Fitting an antibody Fv to a halobacterial output domain

The binder covers a helix of the target, the loop and acidic stretch that follow it, and a neighbouring strand. The target is a Halobacterial output domain-containing protein from Natrinema, possibly just one domain of it.

Target sequence: MPTTVPTSTRVVQGVAAREGVDPIDLEPPLHAVVDTDALDALYRPVGDGSRTPVAVEFSYRGHRIHIDDSGEIDLSADVSATGSTPSENEN

Starting Fv: VH: EVQLVESGGGLVQPGGSLRLSCAASGFTFSKSNMHWVRQAPGKGLEWVASIRVGKGRTSYADSVKGRFTISADTSKNTAYLQMNSLRAEDTAVYYCARRPSGRGSSSSENLTLYWGQGTLVTVSS VL: DIQMTQSPSSLSASVGDRVTITCRASQSNFDLRAWYQQKPGSAPSLLIYSASSRASGVPSRFSGSRSGTDFTLTISSLQPEDFATYYCQQWYSPLIFTFGQGTKVEIK

A model of the two together, with the target as the first chain:
Amino acid sequence: MPTTVPTSTRVVQGVAAREGVDPIDLEPPLHAVVDTDALDALYRPVGDGSRTPVAVEFSYRGHRIHIDDSGEIDLSADVSATGSTPSENEN
Amino acid sequence: EVQLVESGGGLVQPGGSLRLSCAASGFTFSKSNMHWVRQAPGKGLEWVASIRVGKGRTSYADSVKGRFTISADTSKNTAYLQMNSLRAEDTAVYYCARRPSGRGSSSSENLTLYWGQGTLVTVSS
Amino acid sequence: DIQMTQSPSSLSASVGDRVTITCRASQSNFDLRAWYQQKPGSAPSLLIYSASSRASGVPSRFSGSRSGTDFTLTISSLQPEDFATYYCQQWYSPLIFTFGQGTKVEIK
């Protein structure tokens, strides 16, 4: 896996690409929703490549974020998001 | 209804210039990413340039960097591709395409390109 | 710099055949994948988005799937209107995307 980019940065890049916006446009920022230092630490490569396998799942801006135990990120629509989410940027 | 109408194609000599236009309607132009994609005769699709309307951010394929400029005029709901120093390999049908920018009601809307019908640019002596 | 390797480049098939077209991404970051159909003289039209979701109005014989860096378009029973060129597409960033080389599906 590409491992020099922090996992939190990869999540932000993925969400921005999925929404067709720049990462700086994402409000709230990811660090306001999850502890990005902790997330990055969970998936930081160690010298021997060993770390405790862990999977993480959370919601951010209406996306379901799943990070598997190898650090691979899957983004999907969060179908449980309510109708109070702003949705009309293209109008 | 979303509509994209390209114009400005034609025959031009190598080293010449053309400006393509993409007139847009049926959506909020300022909440858009606009793209140019080209297809040489008998060849595949090649991304050329993109602009985030309203913010003005642009990206270009290496093959056109320094020669082509994408722009957008929100008062006219129109995207442009200024093509300078044209070469024979720039001969293609040029499509304008749109993708929404920002939070939509679903991610499918933000992932989908809507295409115009294309305009032919021929670079030949 | 994500490269897309699409195969085959062309194929011949008969009405009723099952057809499979594959794309492989050369690098793994996150990605957003789609399939487009293009008929001669027309702009591409969307078939599949998000690797496996059918666009509105697309017949159920079209399906997409993903396995790791590979993603696949399947046409379960080829119809006369399906003879066209098919492209996989992937978003690299908010403004940048790439296409596979295309697969021309011809009548046998």
């Amino acid at each position: 896996m590409p491992t020099t980019v922090p996992t939190s940065t990869r999540v932000v890049q993925g969400v921005a690409a999925r929404e067709g916006v720049d990462p700086i446009d994402l409000e709230p920022p990811l660090h306001a929703v999850v502890d990005t230092d902790a997330l990055d630490a969970l998936y930081r490569p160690v010298g021997d490549g060993s770390r405790t396998p862990v999977a993480v799942e959370f919601s951010y801006r209406g996306h379901r974020i799943h990070i598997d135990d190898s650090g691979e990120i899957d983004l999907s629509a969060d179908v449980s998001a309510t109708g109070s989410t702003p949705s009309e940027n293209e109008n | 209804e979303v509509q994209l109408v390209e114009s400005g194609g034609g025959l031009v000599q190598p080293g010449g210039s053309l400006r393509l236009s993409c007139a847009a309607s049926g959506f909020t132009f300022s909440k858009s990413n606009m793209h140019w994609v080209r297809q040489a005769p008998g060849k595949g699709l090649e991304w050329v340039a993109s602009i985030r309307v309203g913010k003005g951010r642009t990206s270009y394929a290496d093959s056109v960097k320094g020669r082509f400029t994408i722009s957008a005029d929100t008062s006219k709901n129109t995207a442009y591709l200024q093509m300078n120093s044209l070469r024979a390999e720039d001969t293609a049908v040029y499509y304008c395409a749109r993708r929404p920018s920002g939070r939509g009601s679903s991610s499918s809307e933000n992932l989908t390109l809507y295409w115009g019908q294309g305009t032919l640019v021929t670079v030949s002596s | 710099d994500i490269q897309m390797t699409q195969s085959p480049s062309s194929l011949s098939a008969s009405v009723g055949d099952r057809v499979t077209i594959t794309c492989r991404a050369s690098q793994s970051n996150f990605d957003l994948r789609a399939w487009y159909q293009q008929k001669p003289g027309s702009a591409p039209s969307l078939l599949i988005y998000s690797a496996s979701s059918r666009a509105s109005g697309v017949p159920s014989r079209f399906s997409g799937s993903r396995s790791g860096t590979d993603f696949t378009l399947t046409i379960s029973s080829l119809q006369p209107e399906d003879f066209a060129t098919y492209y996989c597409q992937q978003w690299y960033s908010p403004l940048i995307f790439t296409f596979g080389q295309g697969t021309k599906v011809e009548i046998k």

All structures and binding outcomes here are computed, not measured. Binder residues carry HC (heavy chain) or LC (light chain), and unprefixed residues belong to the target. Numbering is sequential along each chain. Each candidate is built on the incumbent, the best design so far, and its mutations are discarded unless it takes over.

1. Given HC T28N, HC K31N, HC G102L and LC N29T, the candidate is expected to fall short of the starting design. HC L102 keeps the backbone hydrogen bond to E19, and LC T29 only grazes R10. The pose shifts, however, and HC R52 loses its packing on V21 and its salt bridge to D22, which may explain the decline.

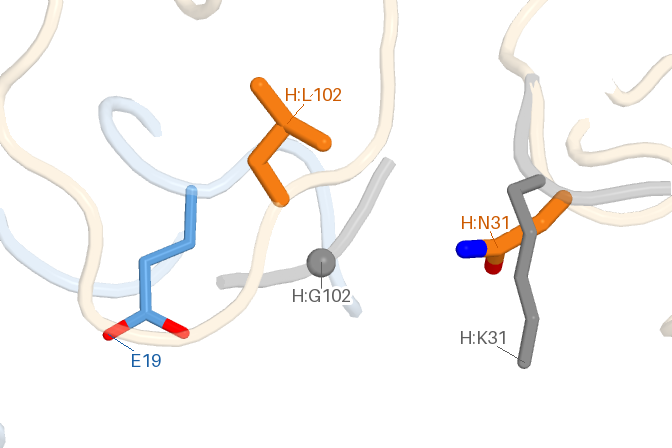
HC G102L and HC K31N with E19, the old binder overlaid on the new pose; old side chains are gray, new ones orange and target residues blue. The close-ups each come from a single predicted structure, whose polar contacts are dashed; the text goes by what most predictions agree on, which may be fewer bonds.

2. With HC R52K, HC R99Y, LC S28T and LC S93L, the complex is predicted to bind far less tightly, and no reliable pose emerges. In the incumbent, HC R52 bridges D22 and D25, while HC R99 hydrogen-bonds to the backbone of A17 and R18. Tyrosine is probably a poor substitute there, but four mutations share the blame.

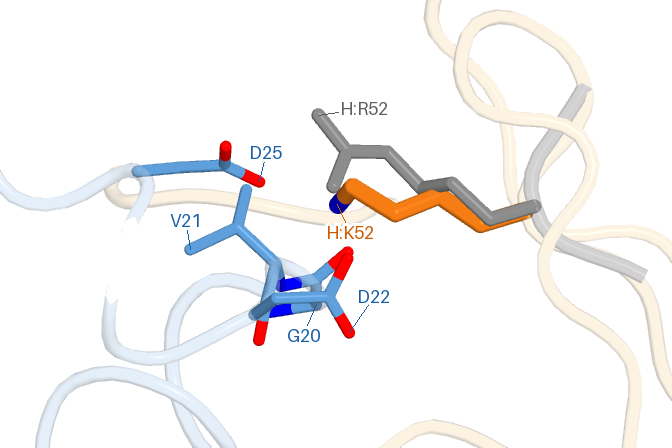
HC R52K overlaid on the earlier pose, with G20, V21, D22 and D25.

3. With LC N29I and LC L95K, predicted affinity probably sinks below the incumbent's. The lysine gains a salt bridge to D22, but the isoleucine merely brushes R10. As the pose shifts, HC R57 replaces HC K55 at D25 and LC S28 releases E72, perhaps cancelling the gain.

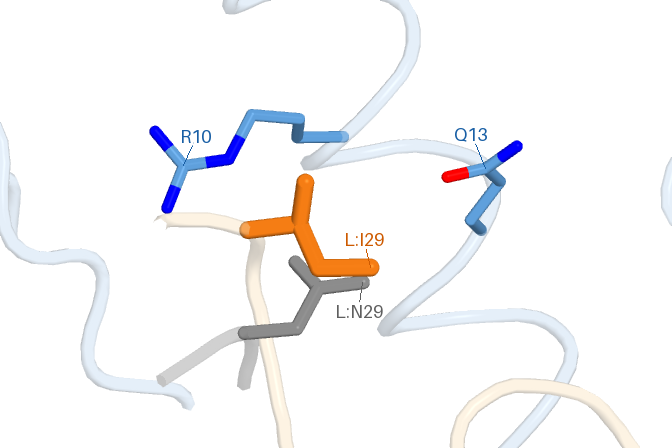
LC N29I with R10 and Q13.

4. In the HC R103G, LC D31N candidate, the modelled bond with the target is stronger, making it the incumbent. Glycine removes a positive charge from beside R61. LC position 31, previously without steady contact, now hydrogen-bonds to D74 and the I73 backbone, where an acid would presumably be repelled. In the shifted pose, HC S105 also reaches R18 and G62. Either mutation, or both, may be responsible.

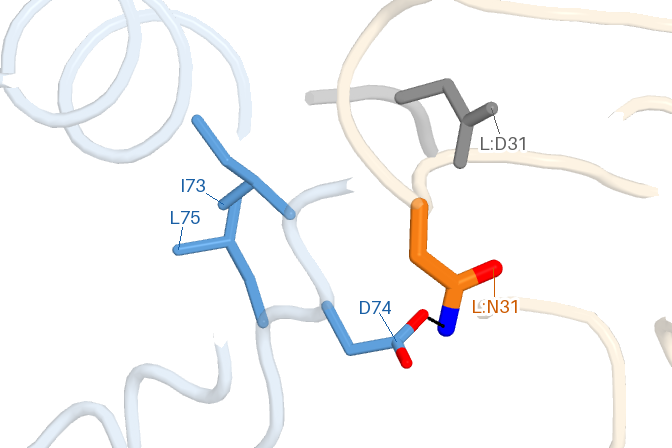
LC D31N with I73, D74 and L75, the old binder overlaid on the new pose.

5. Modelling HC N33Q and HC S105R suggests essentially unchanged binding, so the incumbent stays. Glutamine keeps the hydrogen bond to the G20 backbone and adds packing there. Arginine gives up serine's bonds to R18 and G62 and lies against the like-charged R61. Gains and losses may balance.

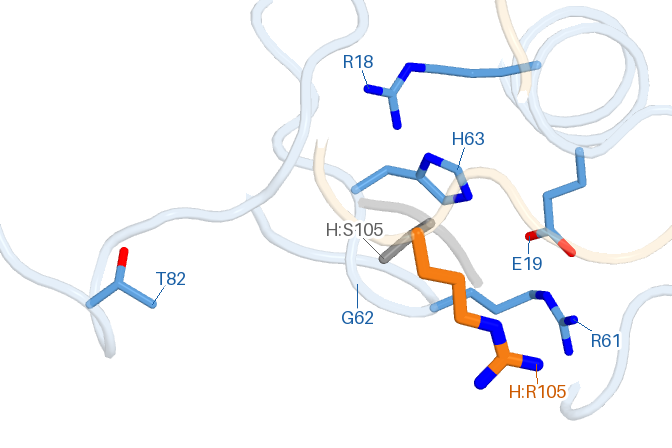
HC S105R with R18, E19, R61, G62 and H63.

6. For the HC S101Y, HC S106T candidate, the interface is predicted to bind worse. Tyrosine packs on G20 and V21, which serine only skimmed, while threonine stays peripheral near A77. HC R52 loses its own packing on V21, so the ring may displace a useful contact.

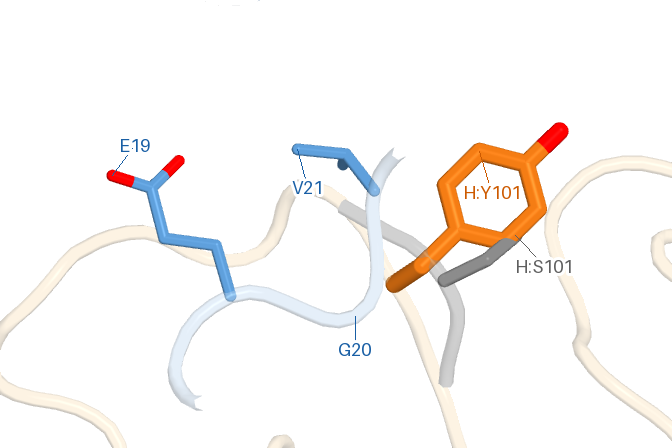
HC S101Y with E19, G20 and V21.

7. Given HC R99S and LC F30L, the candidate is expected to fall far short of the incumbent, with no dependable pose. Serine is probably too short to reach the A17 and R18 backbone. Leucine offers less surface than the ring that spans Q13, G14, A17, I73 and L75. The two effects cannot be separated.

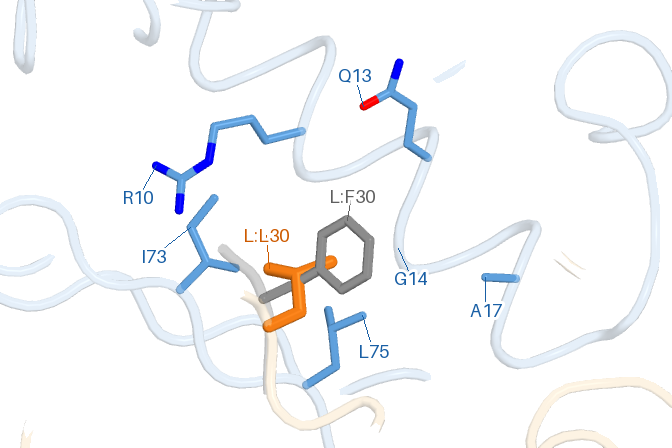
LC F30L with Q13, G14, A17, I73 and L75.

8. With HC P100S, HC G103S, LC N29T and LC F30I, the modelled complex binds less tightly. LC I30 keeps G14, I73 and L75 and gains R10, but loses Q13 and A17. HC S105 also lets go of R18 and G62, possibly because replacing proline and glycine reshapes its loop.

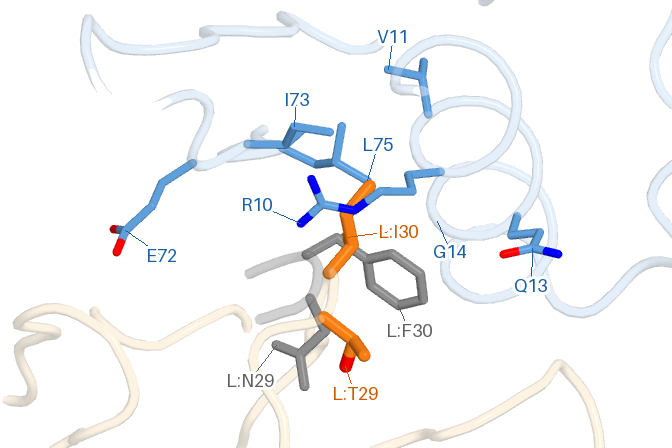
LC F30I and LC N29T with R10, G14, I73 and L75.

9. With HC S101D and HC S106N, predicted affinity probably stays level, and the incumbent remains. Aspartate skims E19, G20 and V21 just as serine does. Asparagine packs on A77 while HC S105 stops packing on G62, apparently an even trade.

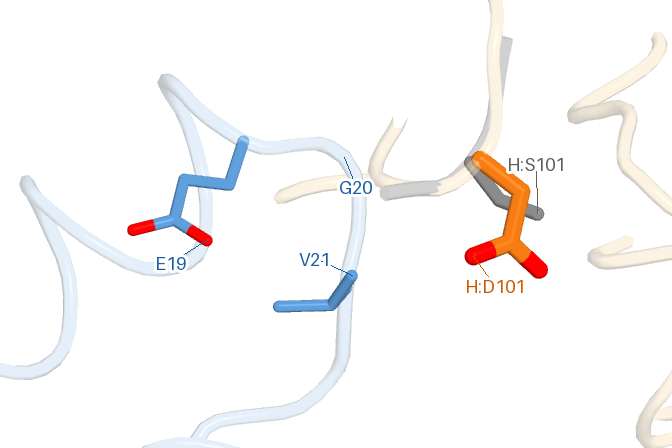
HC S101D with E19, G20 and V21.

10. In the LC L32I, LC P94L candidate, the computed bond is weaker. Isoleucine holds A17 and R18 but loses L75. Leucine keeps G20 and V21 but exchanges proline's contacts with A16 and A17 for D22. Side-chain shape seems to matter here as well as hydrophobicity.

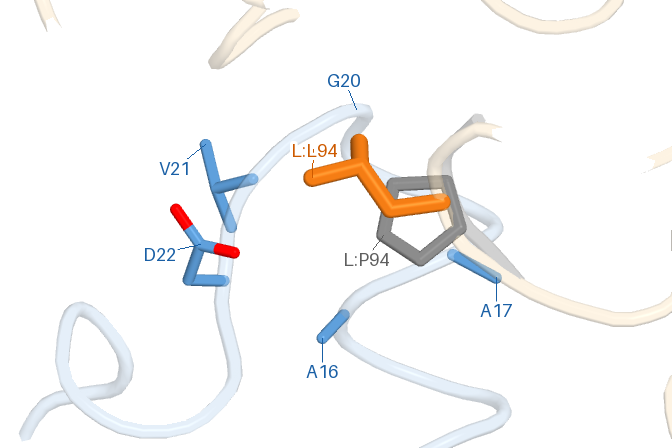
LC P94L with A16, A17, G20, V21 and D22.

11. Modelling HC P100R and LC A51T suggests better binding, and this candidate becomes the incumbent. Where proline only grazed E19 and G20, arginine reaches the backbone of N89 in the target's acidic tail. LC T51 makes no steady contact, but LC N29 gains backbone hydrogen bonds with E72 and I73, so the benefit may be partly indirect.

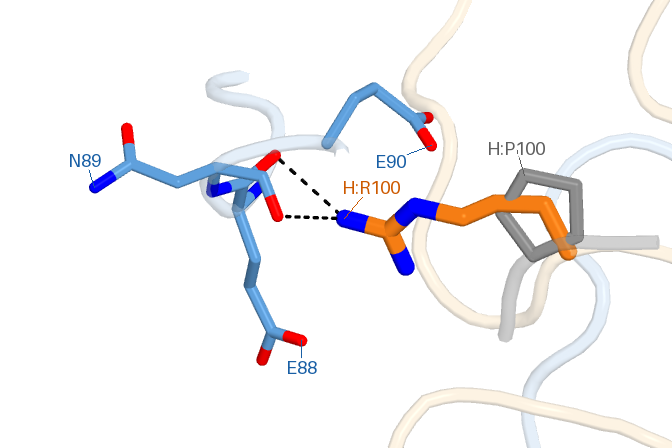
HC P100R with E88, N89 and E90.

12. For the HC R52H, HC R100N, HC G103A, LC N31M candidate, the interface is predicted to bind far worse, and its pose is uncertain. Mostly neutral histidine is unlikely to preserve the salt bridges to D22 and D25, and methionine cannot copy asparagine's side-chain bonds to D74 and L75. The N89 contact is also at risk, leaving no single culprit.

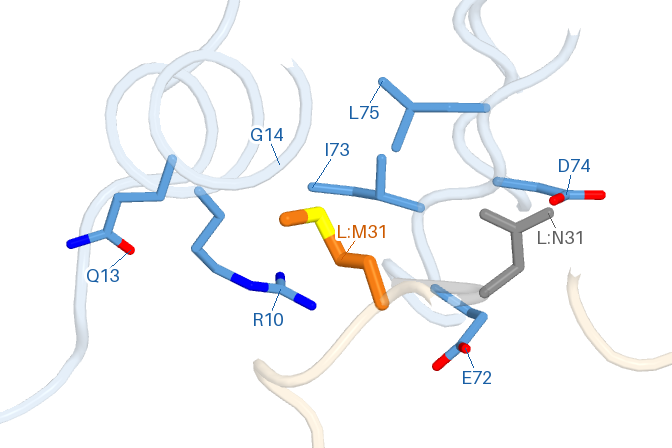
LC N31M with E72, I73, D74 and L75.

13. Given HC F27H, HC K31R, HC S101L and LC Q27M, the candidate is expected to trail the incumbent. HC R31 gains a hydrogen bond to N89 and HC L101 packs on G20, but HC R52 loses V21 and both salt bridges. As in candidate 6, bulk at HC position 101 may disturb this neighbour.

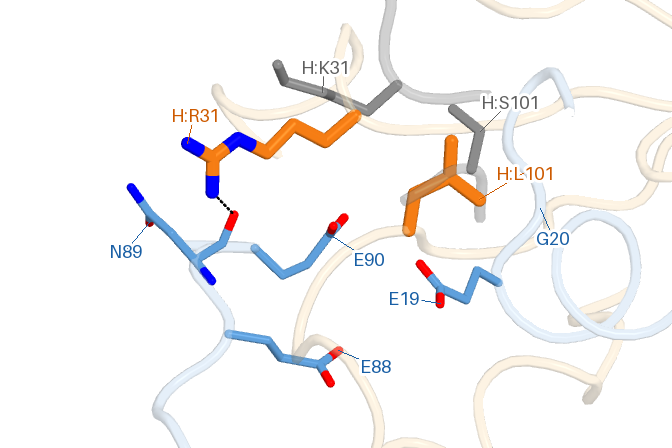
HC K31R and HC S101L with E19, G20 and N89.

14. With LC N29I and LC L95K, now on the current incumbent, the complex is predicted to bind far less tightly. Lysine again pairs with D22. The backbone of LC position 29, however, leaves E72 and I73 for R10, LC N31 loses its bond to D74, and HC R100 releases N89. A loosened grip on the strand plausibly outweighs the new salt bridge.

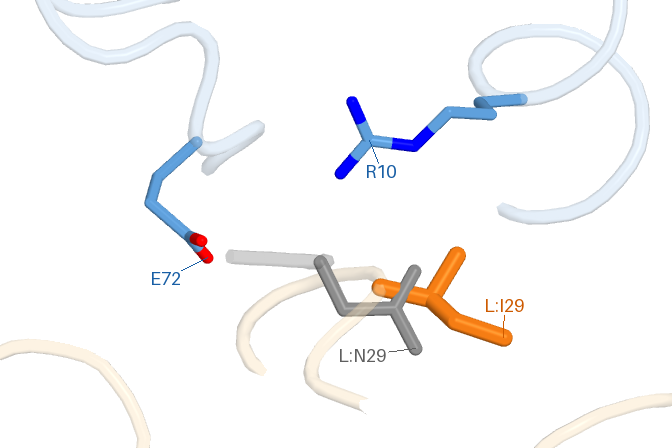
LC N29I with R10 and E72.

15. With HC N33Y and LC L95K, predicted affinity probably sinks far below the incumbent's, and no convincing pose is found. A large ring replaces the asparagine bonded to G20, while lysine adds a charge near D22, which HC R52 already engages. Crowding is possible, but no contacts are available to confirm it.

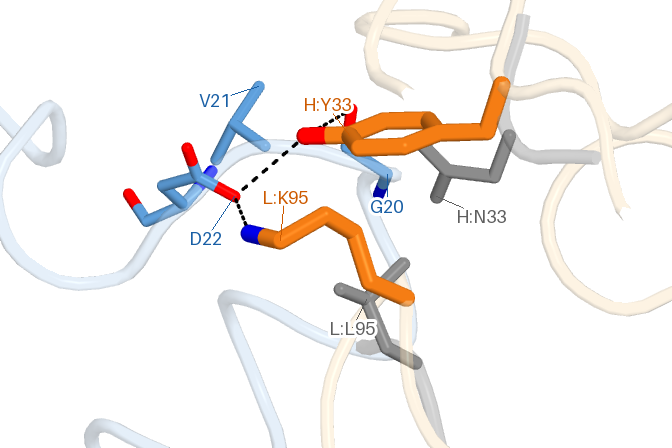
HC N33Y and LC L95K with G20, V21 and D22.

16. In the HC S105E, LC N31Y candidate, the modelled bond is weaker. Glutamate loses serine's contacts with R18, G62 and H63. Tyrosine only brushes I73 and L75, without asparagine's hydrogen bonds, and LC N29 also leaves the strand as the pose shifts. The smaller polar residues appear to fit better.

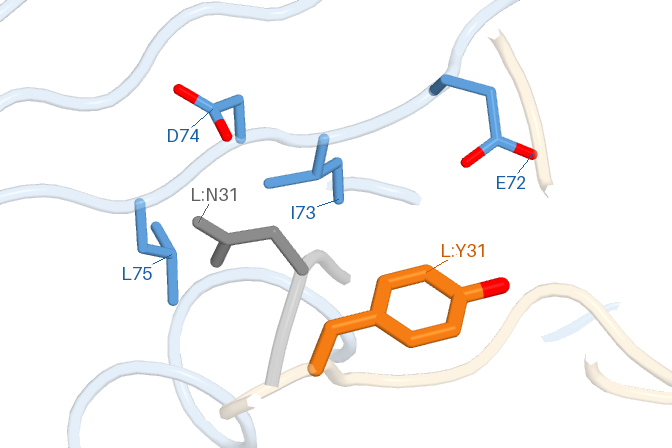
LC N31Y with E72, I73, D74 and L75.

17. Modelling HC K31R and LC R33K suggests poorer binding. HC R31 just reaches N91, while lysine fails to keep the salt bridge from LC R33 to E72. LC N29 loses its bond to E72, and HC R100 its bond to N89. Preserving charge alone seems insufficient.

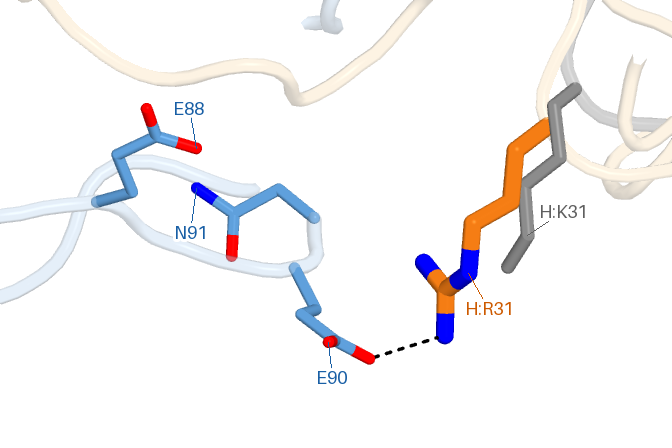
HC K31R with E88, E90 and N91.

18. For the HC N33Y, HC R52N, LC N29I, LC L95K candidate, the interface is predicted to bind better, and it becomes the incumbent. Tyrosine packs on G20 and V21 and hydrogen-bonds to D22, as does HC N52. LC K95 pairs with D22, and HC R57 picks up D25. LC I29 packs on R10 while keeping the strand bonds, though HC R100 releases N89. Three of these mutations appear in losing candidates 14 and 15, so shortening HC R52 may make room for the tyrosine and lysine, although it is never tested alone.

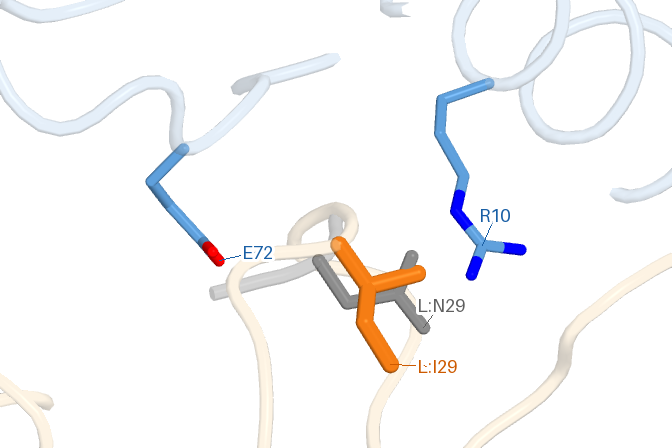
LC N29I with R10 and E72.

Candidate 18 is the best design overall, with a confident predicted interface and far better computed binding than the start. It carries HC N33Y, HC R52N, HC P100R, HC R103G, LC N29I, LC D31N, LC A51T and LC L95K.

Final Fv: VH: EVQLVESGGGLVQPGGSLRLSCAASGFTFSKSYMHWVRQAPGKGLEWVASINVGKGRTSYADSVKGRFTISADTSKNTAYLQMNSLRAEDTAVYYCARRRSGGGSSSSENLTLYWGQGTLVTVSS VL: DIQMTQSPSSLSASVGDRVTITCRASQSIFNLRAWYQQKPGSAPSLLIYSTSSRASGVPSRFSGSRSGTDFTLTISSLQPEDFATYYCQQWYSPKIFTFGQGTKVEIK

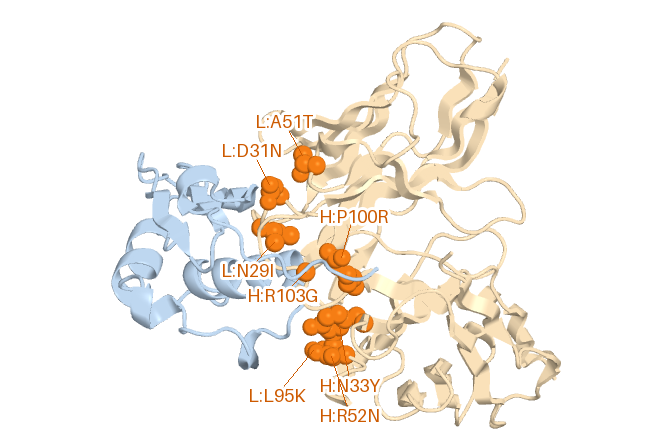
The final complex, with the target pale blue, the binder pale orange and side chains that differ from the start as orange spheres.

Along the target's helix, the predictions favor closely fitting hydrophobic side chains: LC F30 and LC L32 between the helix and L75, LC P94 on A16 and A17, and HC L111 on R18. They also favor backbone hydrogen bonds to A17 through G20, supplied by HC R99, the glycines at HC 102 and 103, and the small HC S105.

On the strand, they favor backbone pairing through LC I29 and LC N31, a neutral amide facing D74, and LC R33 against E72. Around D22 and D25, they favor donors and positive charges chosen as a set: HC Y33, HC N52, HC R57 and LC K95.

The predictions argue against like charges facing R61 or D74, bulk at HC 101 or LC 31, and adding tyrosine and lysine near D22 while HC R52 remains. Because every candidate combines mutations, these preferences are inferences that single substitutions would need to test.